# Nanobody mutations against the flagellar biosynthesis repressor FlbT

The target was FlbT from Alphaproteobacteria: MHSETQSVAIEPGRTFIINGAVVKIDDNGSSLKLDSTASLLTEDHILTEEQATTPAKRIYLMLLSMHINPGAYRTYYIPFMDRMIEFLRGCEIREVRQGLMTILKCVESGRYSEALEACRALMLFESNILQDGAVAQ

The starting nanobody, numbered sequentially along its chain, was: QVQLQESGGGLVQAGGSLRLSCAGSGRISSDYHVAWFRQAPGKEREFVSSIYLDSRVKVYRDSVKGRFTIARDNAANAVYLQMNSLKPEDTAVYYCAAIDLDEYELYWGQGTQVTVSS

Folding the sequences together gives this model.
């Protein structure tokens, strides 16, 4: 049901990532038109180093870095693999392991937008498990 | 289920060479993305090198780039890691991993010890 374009409402001073390019809207901006195939990340899906406090969030940071810095792929792929293997070796939960392997599959086929989506789902699952475990006293 | 076995480790002087081999019960040289990891005592297992199925993509950790070479040998059904100009910091147990992206599985070998003396 997609048209040739999609529209994104712009708030001044907001940051977006479009197809891996970081775009910041100045105070005079209004809107952007994007090809329906363009990938879009809004500020609520952009994670900083200070926010990467869990294993899944650290993987997300590496994925984001590879997505926005394609010329530095090797710089981020190696720590991505280190974090992936730490997590895979440390976790026996099937849904976590399947999520991690899905992320790896996306990275190795160059599908970073899909990898980021899969990682956000993993981060949500991770958060729910931790909260449930903390409550089950 | 894929069973992997590394071989070719040993004791070698700094500056020397070793060739590690990863062989297994499946067609590991042609059907899997294969990676090498290593683990020094008291450290986490770290990525060393990988080779994609189509062999167009080979990745190396920066500390081994230019010294290590990963390759497939389909006739021998093996993946090799050629390690040249070895340094004491390369001392570790080396593990191969076969990555099955279709079945969402990661298979490990038992590891082979590499010890580089100064």

All structures and binding effects described here were computed, and none has been tested by experiment.

## p.Ser50Met

The starting nanobody served as the first template, the best design so far on which each mutant was built. Its CDR2 residue Ser50, which only grazed target Tyr77, became methionine.

Against FlbT, p.Ser50Met made for a far worse predicted binder, and the template was kept. The mutant could not be placed reliably on the target, possibly because the space beside Tyr77 was too tight for a long side chain.

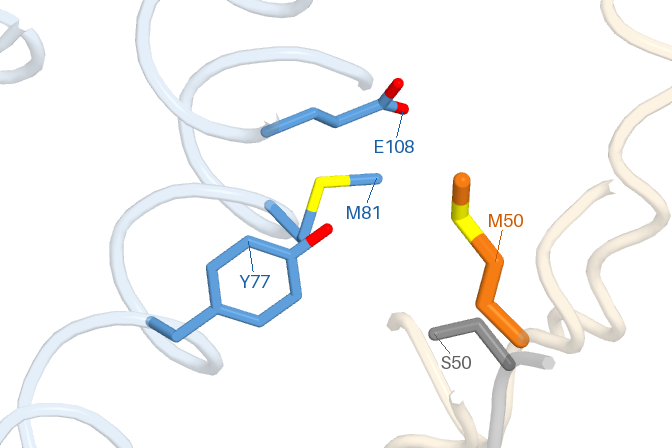
The p.Ser50Met site with target Tyr77, Met81 and Glu108, showing the old side chain in gray, the new one in orange and target residues in blue. Dashes in these pictures mark polar contacts in a single prediction; the text follows the consensus of the predictions, so the two can differ.

## p.Tyr104Leu

Binder Tyr104, in CDR3, lay against target Gln98, Met101 and Thr102 and was replaced by leucine.

The modelled interaction benefited, and this mutant became the template. The leucine kept the contact with target Met101 and exchanged Gln98 and Thr102 for Lys105. A compact aliphatic group may have fitted the methionine and the hydrocarbon stem of the lysine better than a rigid ring did.

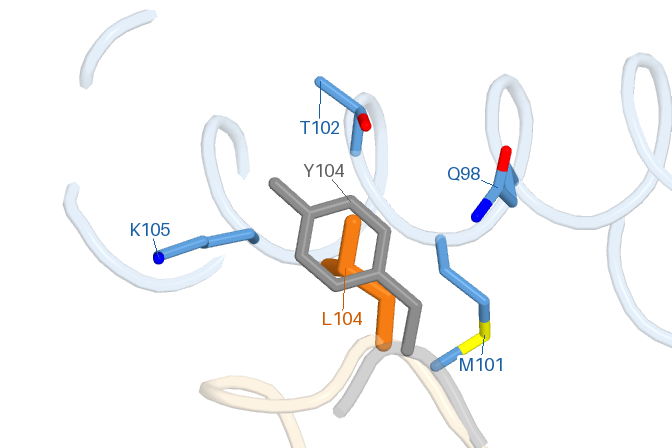
The p.Tyr104Leu site with target Gln98, Met101, Thr102 and Lys105.

## p.Ser50Trp + p.Tyr52Ile + p.Glu105Asp

In the template's CDR2, Ser50 brushed target Tyr77, while Tyr52 rested on target Glu108 and hydrogen-bonded to it. Binder Glu105, in CDR3, made slight contact with target Met101.

Grafting these mutations onto the template greatly loosened its predicted grip, and they were dropped. No dependable binding arrangement emerged. Bulk at position 50 was again a suspect, although isoleucine's inability to hydrogen-bond or the shorter acidic side chain could also have contributed.

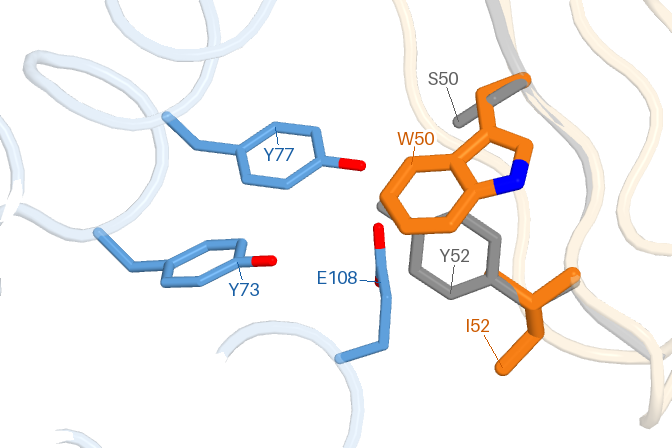
The p.Ser50Trp and p.Tyr52Ile side chains laid onto the template's pose, with target Tyr73, Tyr77 and Glu108.

## p.Leu104Val

Binder Leu104, which sat against target Met101 and Lys105, was shortened to valine.

After p.Leu104Val, the predicted affinity was lower, so leucine stayed. Valine touched the same target residues, so the pattern of contacts did not explain the loss. Its shorter reach and its branch next to the backbone may have given a poorer fit.

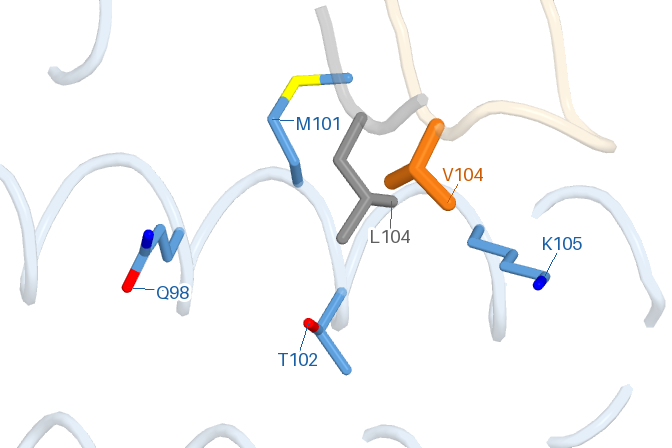
The p.Leu104Val site with target Gln98, Met101, Thr102 and Lys105.

## p.Glu105Val

Binder Glu105, only marginally in contact with target Met101, was changed on its own to valine.

This made for a much weaker binder in the prediction and was not retained. The complex had no trustworthy geometry, which so slight an original contact could not account for. The glutamate may have supported the shape of CDR3 or supplied a useful charge.

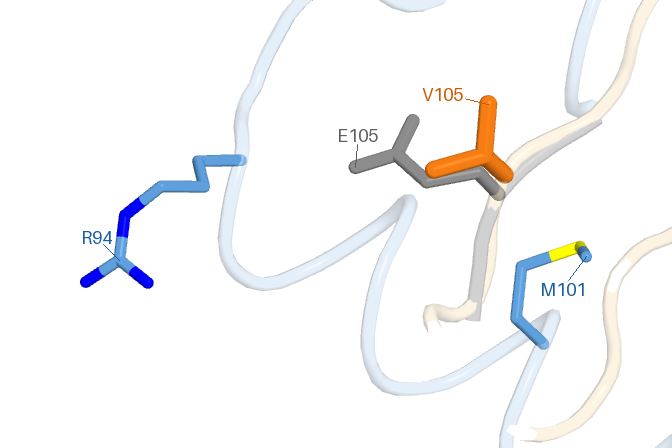
The p.Glu105Val site with target Arg94 and Met101.

## p.Val59Ile + p.Asp100Leu + p.Leu104Ser

Binder Val59, in CDR2, leaned on target Tyr77. In CDR3, Asp100 had no lasting target contact, and Leu104 met target Met101 and Lys105.

The computed interaction suffered badly, leaving the template in place. Ile59 still met Tyr77, Leu100 found no partner, and Ser104 reached only Met101. Binder Leu101 lost target Glu108, while binder Lys58 gained a backbone hydrogen bond with target Arg74. Reduced nonpolar surface at position 104 was a plausible cause, though it was not separated from the other changes.

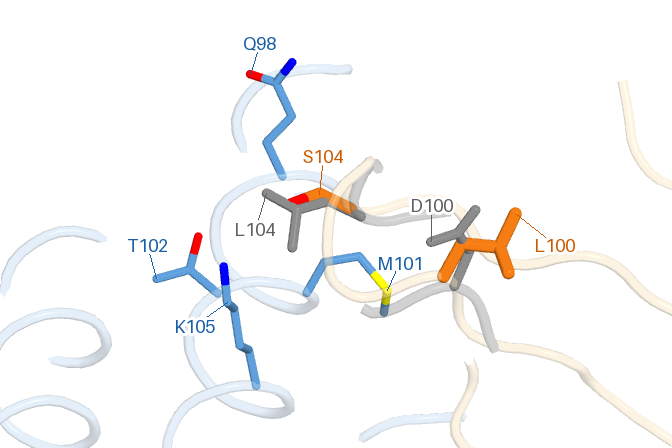
The p.Leu104Ser and p.Asp100Leu sites with target Gln98, Met101, Thr102 and Lys105.

## p.Leu101Arg + p.Leu104Ile + p.Leu106Phe

These mutations all fell in CDR3. Binder Leu101 lay across target Leu104, Lys105 and Glu108, binder Leu104 touched target Met101 and Lys105, and binder Leu106 also met Met101.

Adding the set sharply weakened the template's modelled hold on FlbT, and it was discarded. The mutant's position on the target was uncertain. Arginine would have brought a positive charge near target Lys105, but reshaping either of the other leucines could also have disturbed the loop's fit.

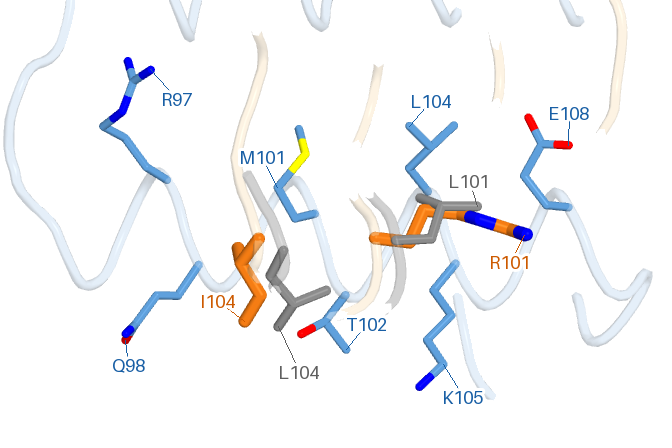
The p.Leu101Arg and p.Leu104Ile sites with target residues including Met101, Leu104, Lys105 and Glu108.

## p.Asp100His + p.Asp102Glu + p.Leu104Ile

Neither Asp100 nor Asp102 of the binder's CDR3 engaged the target consistently, whereas binder Leu104 contacted target Met101 and Lys105.

After these mutations, the expected affinity was far lower, and the template stood. Several contacts nevertheless appeared: Glu102 formed a salt bridge with target Lys105, His100 grazed target Met101, and binder Ile99 reached Met101 too. Ile104 kept Met101 but traded Lys105 for Gln98. Isoleucine branches next to the backbone, as valine does, and may have fitted poorly, although replacing the aspartates could also have altered the loop.

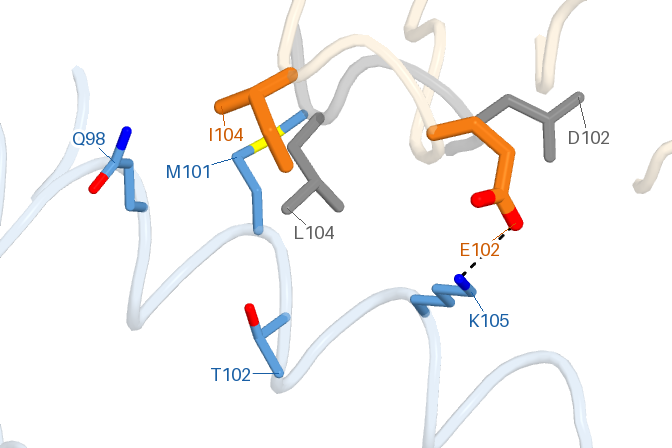
The p.Leu104Ile and p.Asp102Glu sites with target Gln98, Met101, Thr102 and Lys105.

## p.Ser50Phe + p.Asp100Ile + p.Leu101Met

Binder Ser50 skimmed target Tyr77, Asp100 had no regular partner, and Leu101 covered target Leu104, Lys105 and Glu108.

The combination made for a far poorer predicted binder and was set aside. It yielded no credible docking arrangement. The result matched those of the earlier large residues at position 50, but the CDR3 mutations could not be cleared of blame.

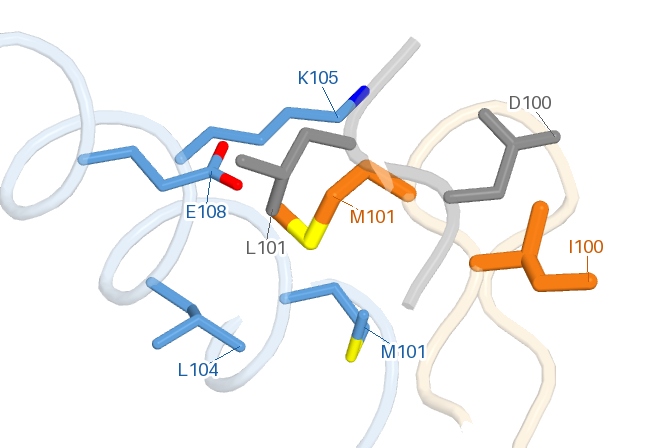
The p.Leu101Met and p.Asp100Ile sites with target Met101, Leu104, Lys105 and Glu108.

## p.Tyr52Arg + p.Asp54Gly + p.Arg56Ser

Within CDR2, Tyr52 touched and hydrogen-bonded to target Glu108, while Asp54 and Arg56 made no persistent target contact.

The predicted interaction was essentially unaffected, so the template was not replaced. Arg52 lay against Glu108, formed a salt bridge with it and hydrogen-bonded to its backbone. Gly54 and Ser56 remained unengaged. The charge pair may have gained little once the cost of shedding water was paid, or the accompanying mutations may have offset it.

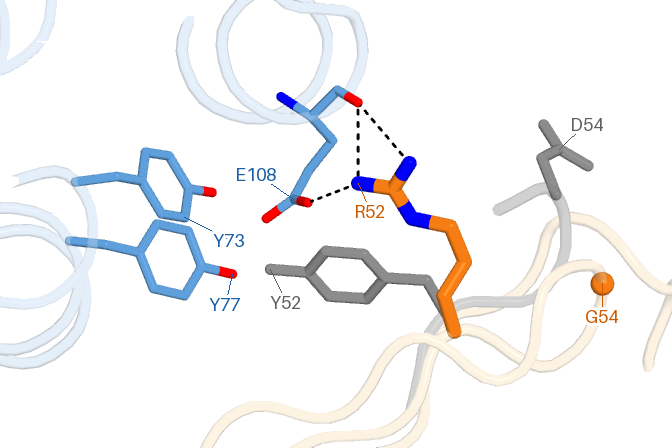
The p.Tyr52Arg and p.Asp54Gly sites with target Tyr73, Tyr77 and Glu108.

## p.Ile99Phe

Binder Ile99, in CDR3, rested against target Leu104 and was enlarged to phenylalanine.

Grafting p.Ile99Phe onto the template improved its predicted grip, and the mutant became the new template. The ring kept target Leu104 and also reached Met81, Ile85 and Met101, probably filling a hydrophobic hollow between helices that isoleucine had left partly empty. Elsewhere, binder Ser50 gained a hydrogen bond to target Tyr77, binder Leu53 a backbone hydrogen bond to target Glu108, and binder Leu106 a contact with target Leu88.

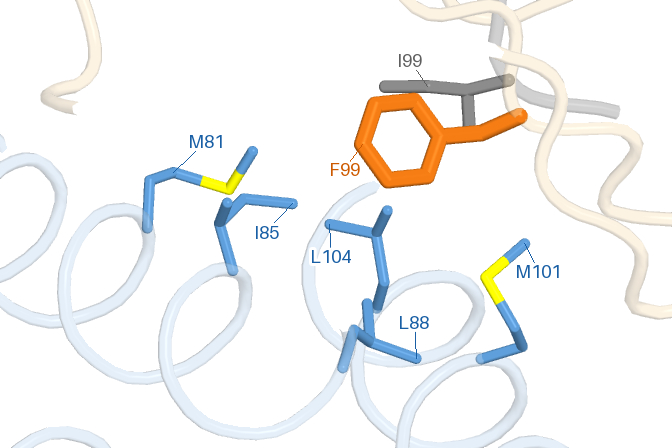
The p.Ile99Phe site with target Met81, Ile85, Leu88, Met101 and Leu104.

## p.Ser50Leu

Binder Ser50, now hydrogen-bonded to target Tyr77, was replaced by leucine.

After p.Ser50Leu, the computed affinity was much lower, and serine was retained. Leucine only brushed target Tyr77 and Glu108. Binder Phe47 and Tyr52 both lost contact with Tyr77, and Tyr52 also lost a hydrogen bond to target Tyr73. The larger side chain seemed to wedge its neighbors away from the target, consistent with every other enlargement at this position.

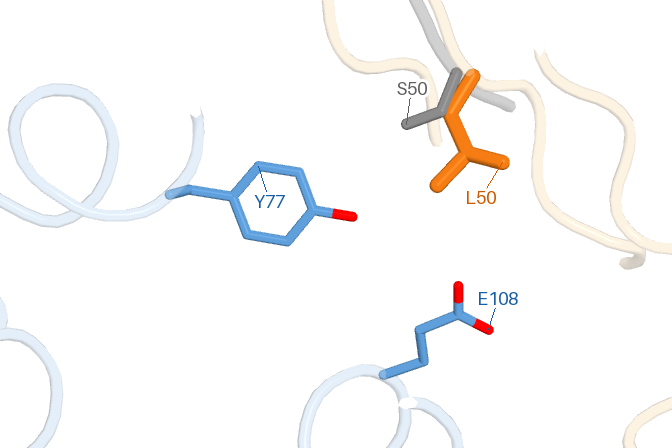
The p.Ser50Leu site with target Tyr77 and Glu108.

## p.Val59Met

Binder Val59, seated against target Tyr77, became methionine.

Against FlbT, this made for a virtually unchanged binder in the model, and valine stayed. Methionine kept Tyr77 and extended to target Tyr73 and Arg74. The added contact may have been too superficial to repay the cost of ordering a flexible side chain.

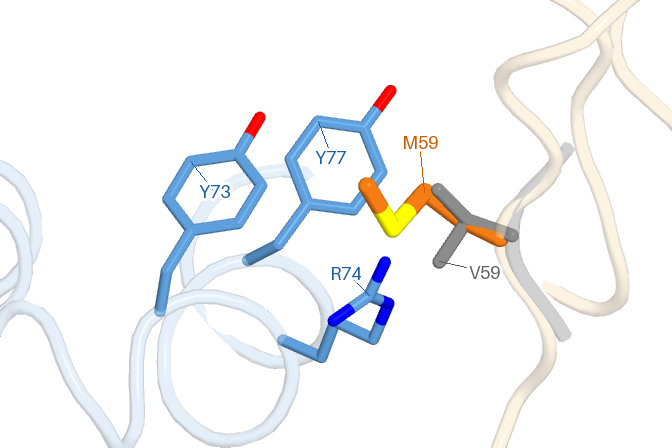
The p.Val59Met site with target Tyr73, Arg74 and Tyr77.

## p.Leu106Gln

Binder Leu106, in CDR3, touched target Leu88 and was exchanged for polar glutamine.

The modelled interaction was largely unaffected, and the mutation was not carried forward. Glutamine still met Leu88, although binder Phe99 lost target Ile85. Tolerance of an amide suggested that position 106 lay at the rim of the hydrophobic patch.

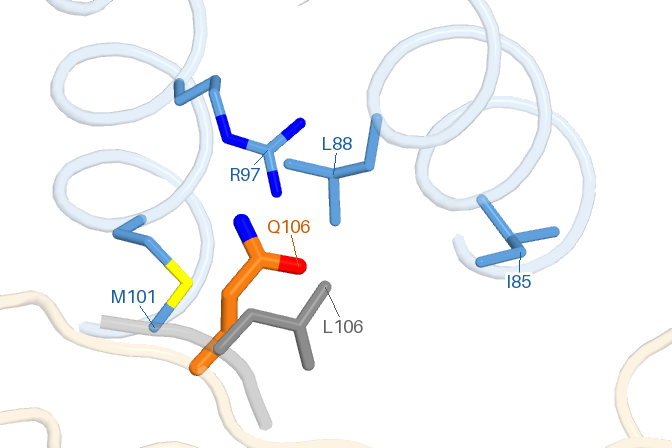
The p.Leu106Gln site with target Ile85, Leu88, Arg97 and Met101.

## p.Leu104Met

Binder Leu104, which in this template contacted target Met101, was changed to methionine.

Introducing p.Leu104Met left the predicted grip about the same, so the template kept leucine. The new side chain touched target Met101 and Thr102. Binder Asp102 gained a salt bridge with target Lys105, while binder Leu101 lost target Glu108. Methionine resembles leucine in size and also lacks a branch next to the backbone, which may explain why it substituted more successfully than valine.

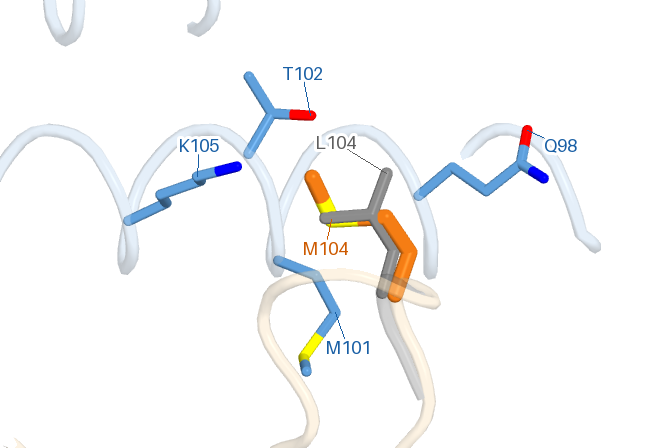
The p.Leu104Met site with target Gln98, Met101, Thr102 and Lys105.

## p.His33Val + p.Tyr52Asn + p.Arg56Gly

Binder His33, in CDR1, touched and hydrogen-bonded to target Glu108. In CDR2, Tyr52 lay against target Tyr77 and Glu108 and hydrogen-bonded to Tyr73, while Arg56 had no stable partner.

After these mutations, the predicted affinity was higher, and all were carried into the template. Val33 still touched Glu108, Asn52 now supplied a hydrogen bond to it, and Gly56 stayed clear of the target. The binder lost the Ser50 and Leu53 hydrogen bonds, along with the contact between Leu106 and target Leu88. Smaller side chains may have eased the fit around Glu108, but the contacts did not clearly explain the gain, and no single mutation could be credited.

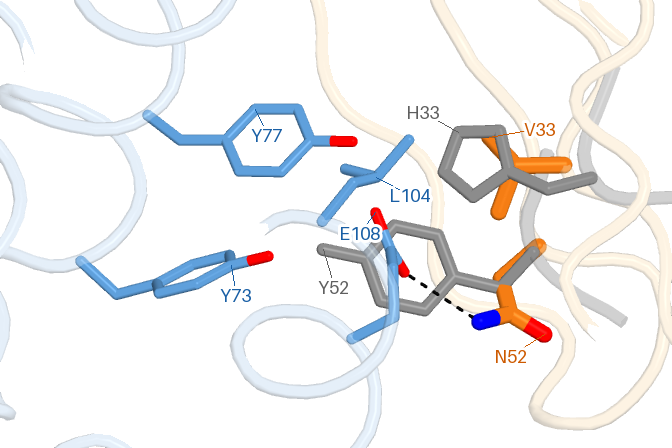
The p.Tyr52Asn and p.His33Val sites with target Tyr73, Tyr77, Leu104 and Glu108.

## p.Ser30Asn

Binder Ser30, a CDR1 residue without sustained target contact, became asparagine.

This made for a binder of about the same predicted strength, and serine was kept. Asparagine found no partner either, as would be expected of a mild polar exchange away from the interface.

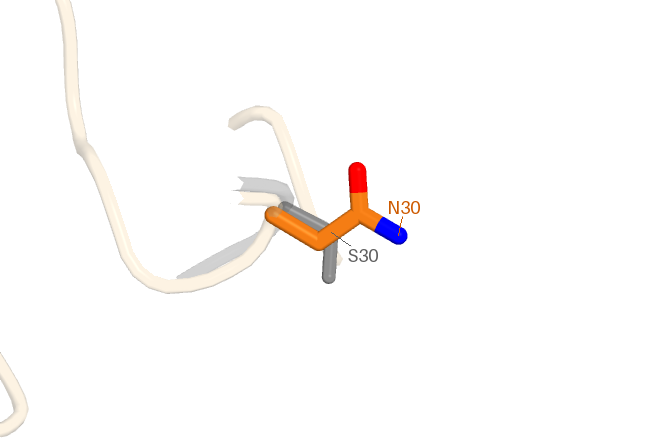
The p.Ser30Asn site, with no target residue near enough to be drawn.

## p.Leu101Tyr

Binder Leu101 lay across target Leu104, Lys105 and Glu108 and made a backbone hydrogen bond with Lys105. It was replaced by tyrosine.

The predicted interaction suffered, and leucine remained. Tyrosine touched the same residues plus target Met101, but the hydrogen bond disappeared. Accommodating the ring may have shifted the CDR3 backbone.

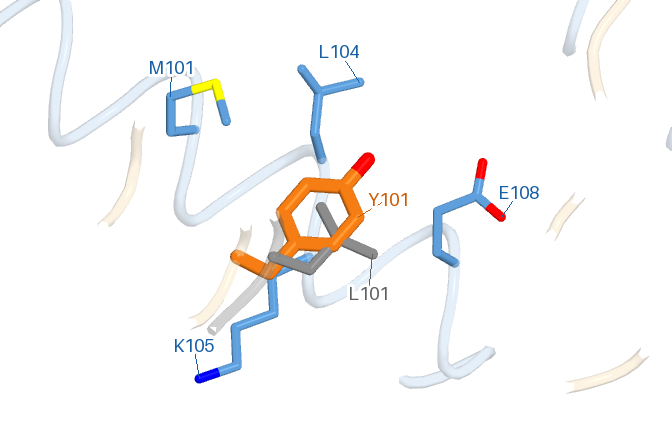
The p.Leu101Tyr site with target Met101, Leu104, Lys105 and Glu108.

## The resulting design and what FlbT favored

The best design carried p.His33Val + p.Tyr52Asn + p.Arg56Gly + p.Ile99Phe + p.Tyr104Leu. It was predicted to bind far better than the starting nanobody, with a confidently modelled interface.

Its sequence was: QVQLQESGGGLVQAGGSLRLSCAGSGRISSDYVVAWFRQAPGKEREFVSSINLDSGVKVYRDSVKGRFTIARDNAANAVYLQMNSLKPEDTAVYYCAAFDLDELELYWGQGTQVTVSS

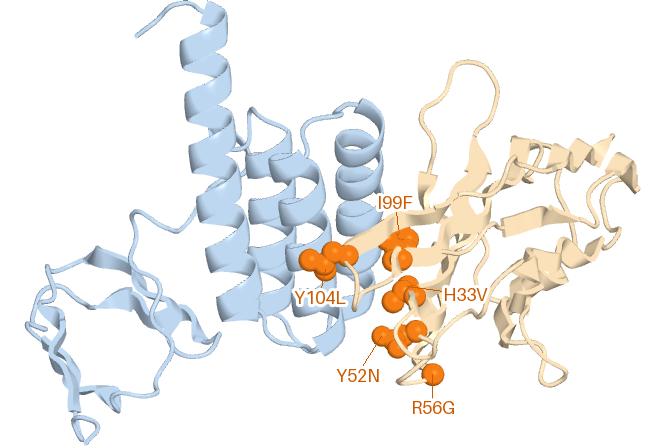
The whole final complex, with FlbT in pale blue, the nanobody in pale orange and the side chains that differ from the start as orange spheres.

The predictions favored hydrophobic CDR3 side chains matched in shape to the target's helices. An aromatic residue suited binder position 99, where phenylalanine met target Met81, Met84, Ile85, Met101 and Leu104. Leucine was preferred at binder position 101, against target Leu104, Lys105 and Glu108, and leucine or methionine at position 104, against target Met101.

Near target Glu108, the models favored a small Ser50, with Val33 and the hydrogen-bond donor Asn52 supported only as a set with Gly56. Binder Val59 covered target Tyr77 and Ile78, and methionine served about as well when tried there.

The unmutated framework supplied much of the remaining interface. Binder Phe47 lay against target Tyr77, Ile78 and Met81, Phe37 and Trp108 met target Ile85, and Arg61 formed a salt bridge with target Asp82. Like charges persisted between binder Glu44 and target Glu86, and between binder Arg45 and target Arg89, and relieving them went untested.

The predictions argued against bulk at binder position 50, tyrosine at 101, valine or tyrosine at 104, and valine in place of Glu105. Replacing Asp100 or placing isoleucine or serine at 104 also fared badly, though only in combinations. Extra salt bridges and peripheral contacts did not reliably help, and the clearest modelled gains came from better-fitting nonpolar side chains at binder positions 99 and 104.